# Redesigning a minibinder against a Mycoplasmopsis arginini DUF192 protein

The target was a DUF192 domain-containing protein from Mycoplasmopsis arginini, possibly a single domain of it. No binding was measured for this account: the structures and outcomes are all predictions.

Target sequence: MNITIGGKNIPGEYLTNPEDIQRGMMGRTSLDGCMVFKMSRGHHSFWMKNCLIPLDIVFVLNGRVTQIHRDCPPPDVHRMNPPRYTGIGDHVIEFEGGTCPDVKVGDKVGIYP

The starting minibinder, 79 residues long: EFDLDKLAKLDYSTISKSDFKEILKQLKEEGAELKYYDENGETEDEDADIKEVKFNGYTFYFTKSEDDDTVNLFVVEDD

Backbone model:
């Protein structure tokens, strides 16, 4: 699978089942390209639980960017309330922190399963 | 004068906070259903970053923009 975003074609993993979505990037030490989460349309909250690298987290609705969280750090294991990153969309796309193309809200995203 | 069709065409727009407050007031007066969401889910905090407004077959999302003087608007037609 691949996406087009910010004028770039980026290969990725496409996650559609709940178990894969729950796991996400947990335990991984690198991400070549992106990870694409197929979501029910609406409000969603993502967190960095058990993630080992920083991530850029991008929310997409109807093929356009709705929210961008850049450089979300791996969690501090001593925090009582780990941060969550919220948005609205029908997909969420994760990139290794700092590697998401320079895009803004409203920019087009092509998602090709 | 409240124009639902005009509002629905503002999908993916940034609107001023003054326009947002007027639009939200008009939707409340028309009987719209409002919900607020923060990073923990649904909340009673009216200052939460995401406002979901259901009215007449549409769902309007008002989200915090990077500019403190504007909000983002997204429009979904309910099925």
């Amino acid at each position: 699978m691949n996406i087009t975003i910010g004028g770039k074609n980026i290969p990725g993993e496409y996650l559609t089942n709940p178990e894969d979505i729950q796991r996400g990037m947990m335990g991984r030490t690198s991400l070549d390209g992106c990870m694409v989460f197929k979501m029910s349309r609406g409000h969603h909250s993502f967190w960095m639980k058990n993630c080992l690298i920083p991530l850029d987290i991008v929310f997409v609705l109807n093929g356009r960017v709705t929210q961008i969280h850049r450089d979300c750090p791996p969690p501090d294991v001593h925090r009582m309330n780990p941060p969550r990153y919220t948005g609205i969309g029908d997909h969420v796309i994760e990139f290794e922190g700092g590697t998401c193309p320079d895009v803004k809200v409203g920019d087009k995203v092509g998602i090709y399963p | 004068e409240f124009d639902l069709d005009k509002l629905a065409k503002l999908d993916y727009s940034t609107i001023s906070k003054s326009d947002f407050k007027e639009i939200l007031k008009q939707l409340k007066e028309e009987g719209a259903e409002l919900k607020y969401y923060d990073e923990n889910g649904e909340t009673e905090d009216e200052d939460a970053d995401i406002k979901e407004v259901k009215f007449n077959g549409y769902t309007f999302y008002f989200t915090k923009s990077e500019d403190d003087d504007t909000v983002n608007l997204f429009v979904v037609e309910d099925d």

The site spanned target strands and their neighboring loops. It mixed nonpolar residues (L61, I88, V105) with polar and basic ones (R41, H43, R64, T66, K104). The starting binder faced it mainly with strand residues, including Y12, Y37, I50, Y61, F74 and V76. Each design was made from, and compared with, the best so far, called the parent.

## E39V and N72S

E39V with N72S left predicted binding about the same, and the parent stayed. Binder loop residue 39 kept its backbone hydrogen bond to target S45, which needs no particular side chain, and still lay against R84. Valine added contact with target T86, to no evident benefit. Neither residue at binder position 72 made steady contact.

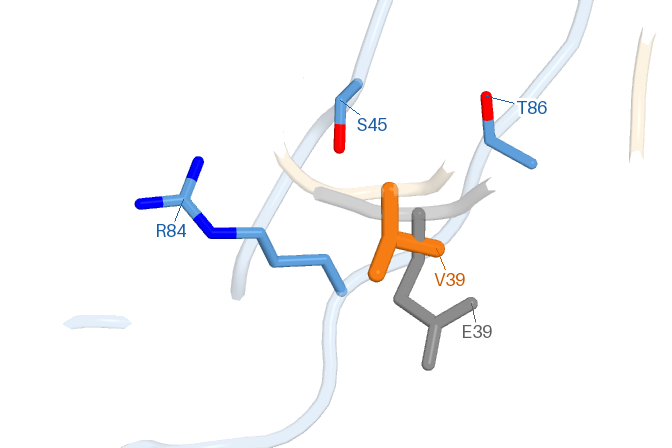
E39V beside target S45, R84 and T86, with the old side chain gray, the new one orange and the target's residues blue. These views use one predicted model apiece and draw its polar contacts as dashes; some don't hold up in repeat predictions, and the text doesn't count them.

## I50E and F74T

I50E with F74T gave a predicted gain and became the parent. In the binder's third strand, isoleucine had rested on target T86, G87 and I88. Glutamate kept the last two and hydrogen-bonded to the I88 backbone. In the fifth strand, the smaller threonine gave up phenylalanine's contacts with target T66, I88 and V105 and met L61.

The binder also shifted. Its Y12 lost hydrogen bonds to the backbone of target L61 and R64, while its Y61 gained contact with target L61 and a hydrogen bond to R41. Removing a bulky ring may have allowed this new fit, but the two substitutions' shares are unknown.

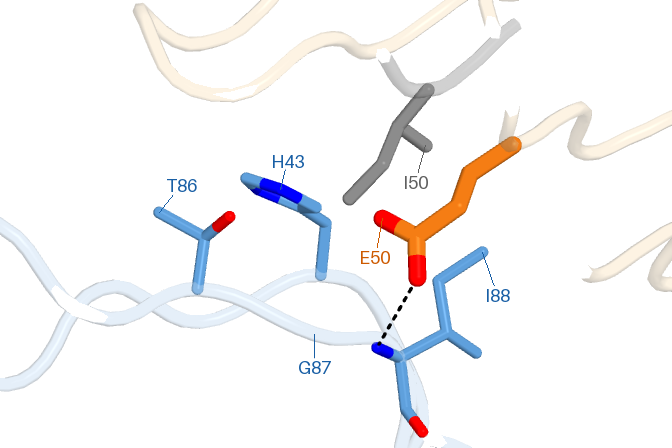
I50E near target H43, T86, G87 and I88.

## D11S, Y61E and E66Y

Combining D11S, Y61E and E66Y caused a large predicted loss, and the model could not place the binder reliably. Binder Y61 had bridged target R41, L61 and I88. Glutamate could pair with arginine but would cover the nonpolar pair poorly, a plausible cause. Binder E66 had also hydrogen-bonded to the target V105 backbone, whereas D11 only grazed N62.

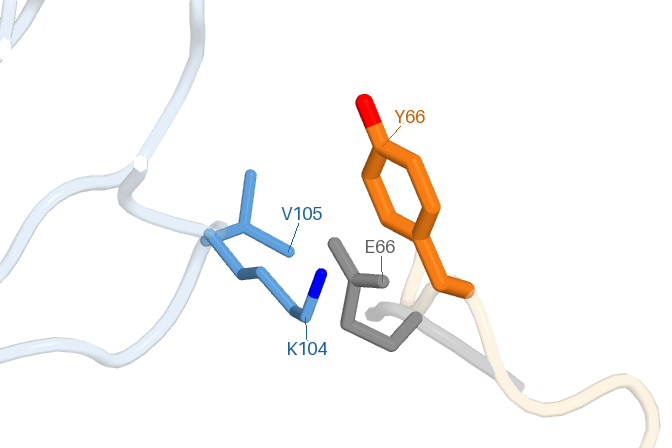
E66Y near target K104 and V105, with the variant laid onto the parent's pose.

## Y37W, E50K, T74S and E77K

With Y37W, E50K, T74S and E77K, the design was far less likely to bind, by the model. No dependable complex emerged. Lysine cannot accept a hydrogen bond as binder E50 could, and serine lacks a methyl group that T74 could offer target L61. Binder Y37 had met target H43, and E77 was peripheral. No single culprit can be identified.

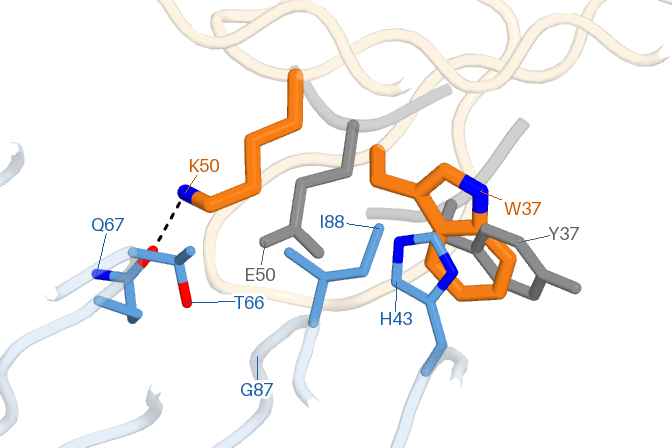
E50K and Y37W near target H43, T66, Q67, G87 and I88.

## D11E and E39D

D11E and E39D made little predicted difference, so the parent was kept. These binder loop residues only brushed target N62 and T86, respectively, before and after. Both swaps preserved the charge at the edge of the interface.

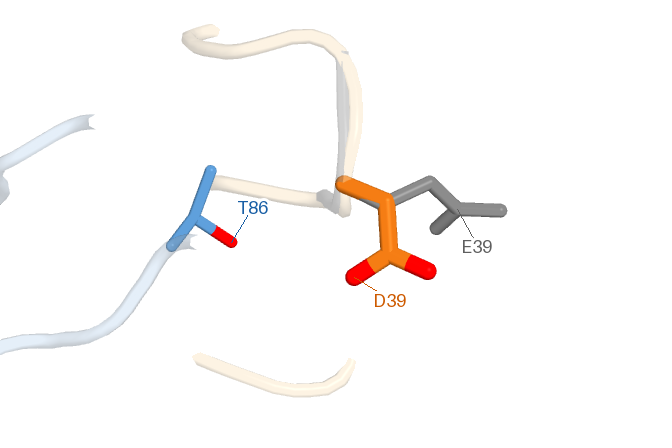
E39D beside target T86.

## D11P, Y37W, F60Y and E66A

After D11P, Y37W, F60Y and E66A, the modelled interaction got stronger, and all four were carried forward. In the binder's second strand, tyrosine had touched target H43, and the larger tryptophan reached I88 as well. That added nonpolar coverage may have helped, though it was not tested alone. Binder A66 stayed against target K104 but lost glutamate's hydrogen bond to V105. Binder P11 remained marginal, and position 60 had no steady contact.

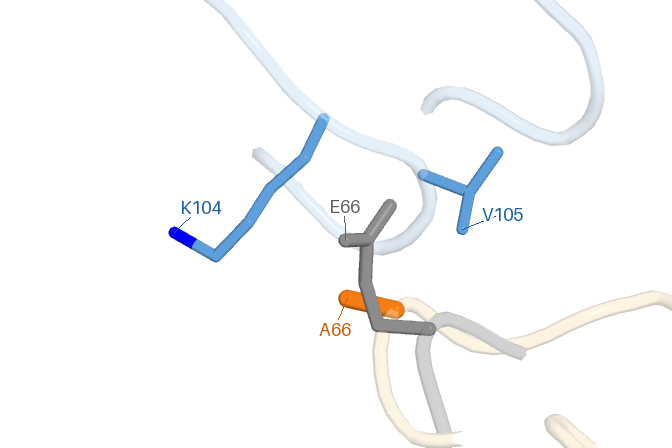
E66A beside target K104 and V105.

## W37Y, T63N and A66E

W37Y, T63N and A66E together brought a large predicted loss. Binder N63, in the fourth strand, gained a hydrogen bond to the target T66 backbone, and binder E66 recovered its bond to V105. However, binder positions 37 and 63 both lost contact with target I88. Covering that isoleucine seems to have mattered more than adding hydrogen bonds.

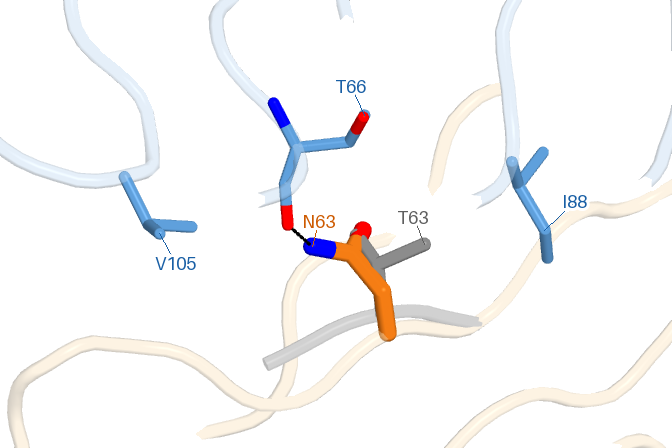
T63N near target T66, I88 and V105.

## W37H, T74I and D78E

W37H, T74I and D78E made binding much less likely, by the model, which found no convincing arrangement. Histidine offers less surface than the tryptophan that had spanned target H43 and I88, and isoleucine needs more room than threonine beside target L61. Either could have contributed. Binder D78 had scarcely reached target R41.

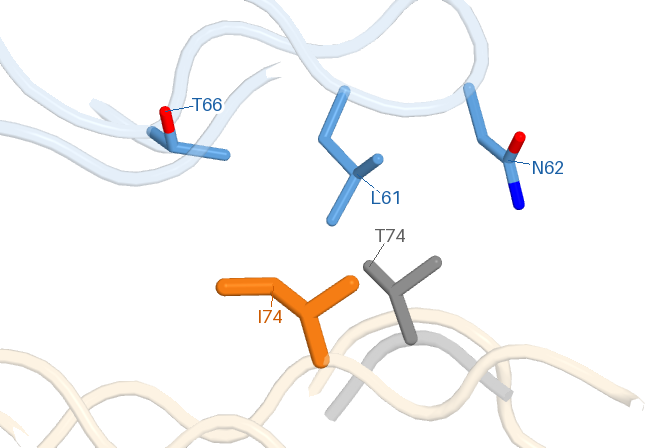
T74I near target L61, N62 and T66.

## T14I, W37Y and E50P

With T14I, W37Y and E50P, the modelled interaction got weaker. Binder Y37 did reach both target H43 and I88 this time. Proline at binder position 50 touched I88 but lost the hydrogen bond and the G87 contact, and binder T63 came away from I88. Proline often distorts strands, which may explain the looser fit. Binder position 14 stayed off the interface.

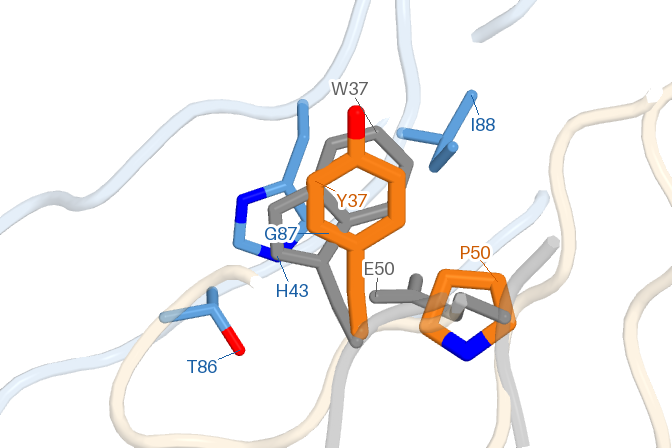
E50P and W37Y near target H43, T86, G87 and I88.

## S18K and K51V

S18K with K51V produced a large predicted loss and left the binder's placement uncertain. Binder S18 sat in a helix without steady target contact, and K51 only skimmed target I88. The contacts do not explain this result.

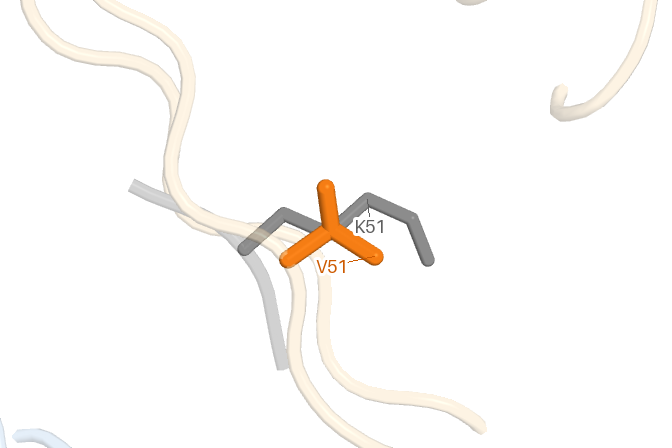
K51V, with no target residue close enough to be drawn.

## W37V, E50I and N72W

For W37V, E50I and N72W, the predicted loss was large, with no reliable complex. Valine is probably too short to span target H43 and I88, and isoleucine cannot make glutamate's hydrogen bond. Tryptophan also added bulk where binder N72 had lightly touched target V105 and G106.

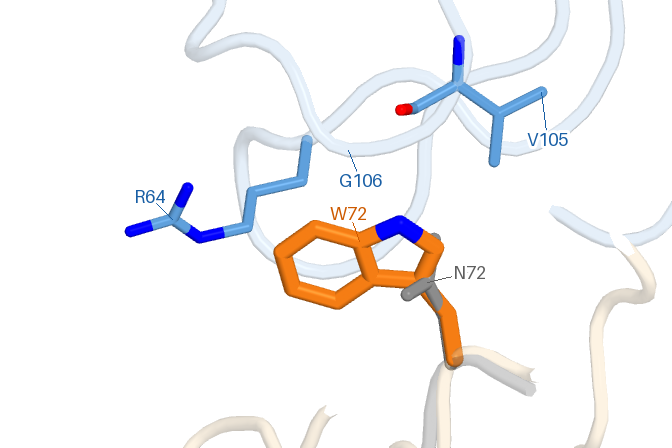
N72W near target R64, V105 and G106.

## E50T, K51G and K64P

E50T, K51G and K64P left the modelled interaction essentially unchanged, and the parent stayed. Binder T50 kept contact with target I88 without the hydrogen bond or the G87 contact, so neither appeared indispensable. Binder positions 51 and 64 remained at the fringe, where even glycine and proline were tolerated.

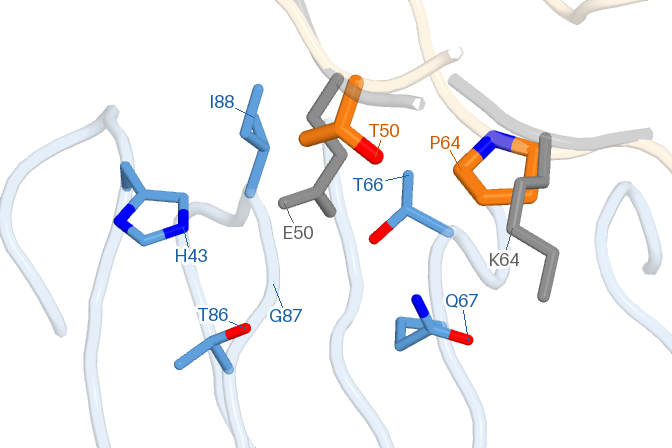
E50T and K64P near target H43, T66, Q67, T86, G87 and I88.

## L27F, F55Y and F62K

L27F, F55Y and F62K yielded a large predicted gain, and this design became the parent. Binder positions 27, in a helix, and 55, in a strand, had no steady target contact before or after. The new K62 only grazed target I88. An effect on the binder's own fold is possible, but the contacts offer no explanation.

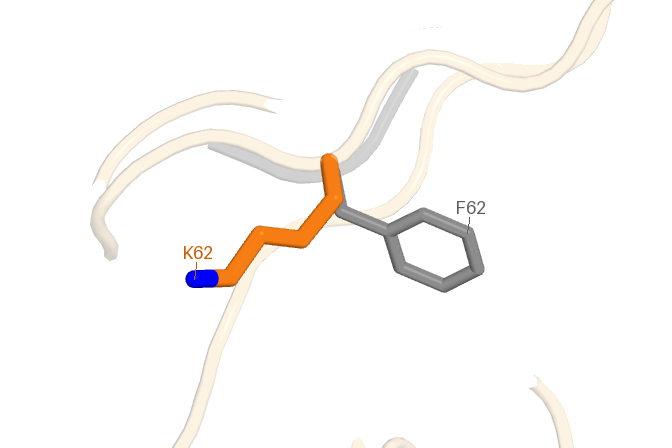
F62K, with no target residue close enough to be drawn.

## Y61R, A66P and V76T

Y61R, A66P and V76T left the design far less likely to bind, by the model, with no settled position on the target. As with glutamate earlier, a charged residue replaced the binder ring that covered target L61 and I88. Arginine might also repel target R41. Binder V76 had leaned on that same R41, and proline may have constrained the binder loop beside target K104.

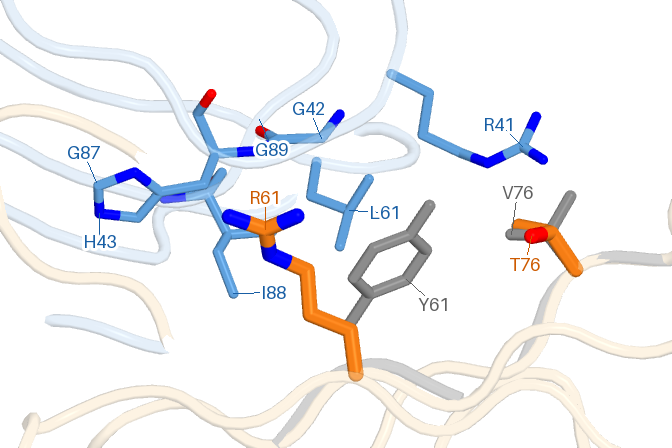
Y61R and V76T, laid onto the parent's pose, near target R41, G42, H43, L61, G87, I88 and G89.

## K64Y and T74F

With K64Y and T74F, the modelled interaction got much weaker. Binder F74 touched target V65, T66 and V105 as well as L61, but the binder shifted. Its Y12 gained target V105 and G106, and its E50 exchanged the I88 hydrogen bond for one to H43. Binder W37 left I88, while position 64 stayed marginal. The bulky ring probably displaced the binder, so its extra contacts came at a price.

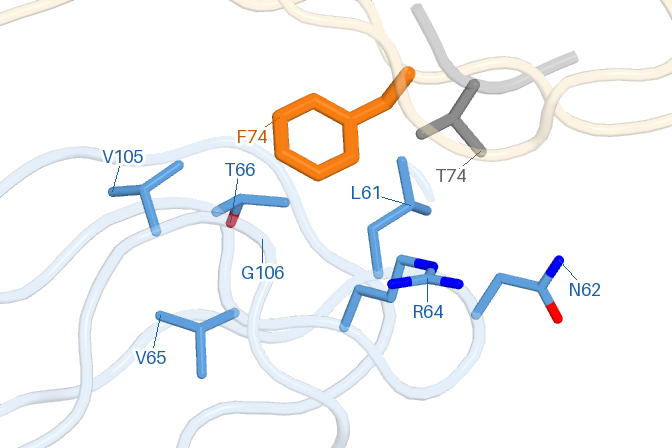
T74F near target L61, N62, R64, V65, T66, V105 and G106.

## E50I and A66E

E50I and A66E, both returns to starting residues, led to a large predicted loss. Binder I50 made no steady contact, and W37 again lost target I88. Binder E66 lay against target K104 without regaining its hydrogen bond to V105. Once more, the loss coincided with less coverage of I88.

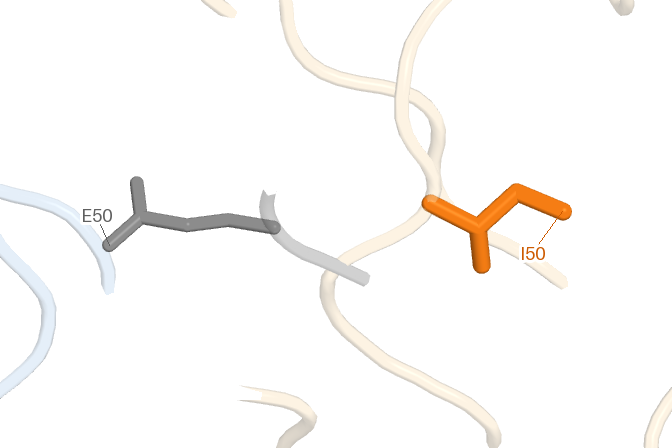
E50I, with the parent laid onto the new pose and no target residue close enough to be drawn.

## E50Y, A66V, N72S and V76A

E50Y, A66V, N72S and V76A made predicted binding far weaker, and no trustworthy complex formed. Tyrosine may have crowded target G87 and I88, while alanine shortened the binder side chain resting on target R41. Binder position 66 grew beside target K104, and position 72 had been peripheral. Their effects cannot be separated.

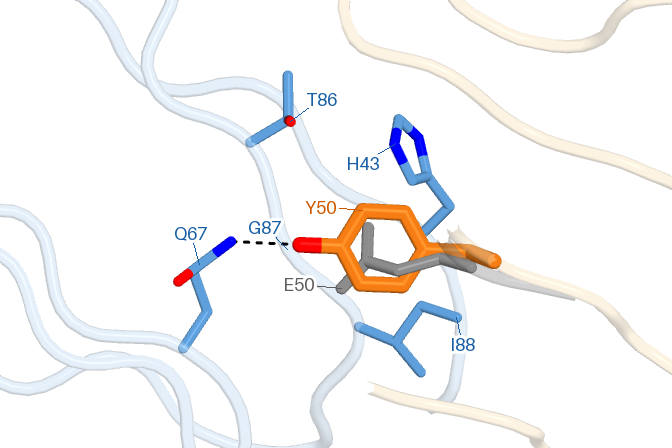
E50Y near target H43, Q67, T86, G87 and I88.

## The final design

The best design came from the L27F, F55Y and F62K step, and also carried I50E, F74T, D11P, Y37W, F60Y and E66A. It was far more likely to bind than the start, by the model, and its interface was predicted with confidence.

Final sequence: EFDLDKLAKLPYSTISKSDFKEILKQFKEEGAELKYWDENGETEDEDADEKEVKYNGYTYYKTKSADDDTVNLTVVEDD

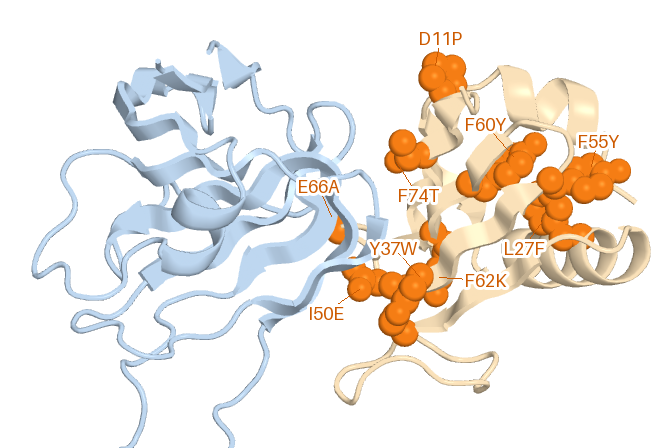
The final complex, with the target pale blue, the binder pale orange and side chains that differ from the start as orange spheres.

## What this target wants from a binder

The predictions favor surrounding target I88 with binder positions 37, 50, 61 and 63. They point to tryptophan at 37, reaching target H43 too, and tyrosine at 61, covering target L61 and hydrogen-bonding to R41. Position 50 suited glutamate and tolerated threonine, while threonine at 63 met both target T66 and I88. Around these, the favored binder set a small T74 against target L61, V76 against R41, A66 against K104 and Y12 against R64.

The predictions disfavor charge at binder position 61, smaller residues at 37, bulk at 74, and trading coverage of target I88 for contacts elsewhere. Because substitutions came in groups, these preferences are inferences. Positions with little or no target contact also deserve attention, since changing them brought both a large predicted gain and a large predicted loss.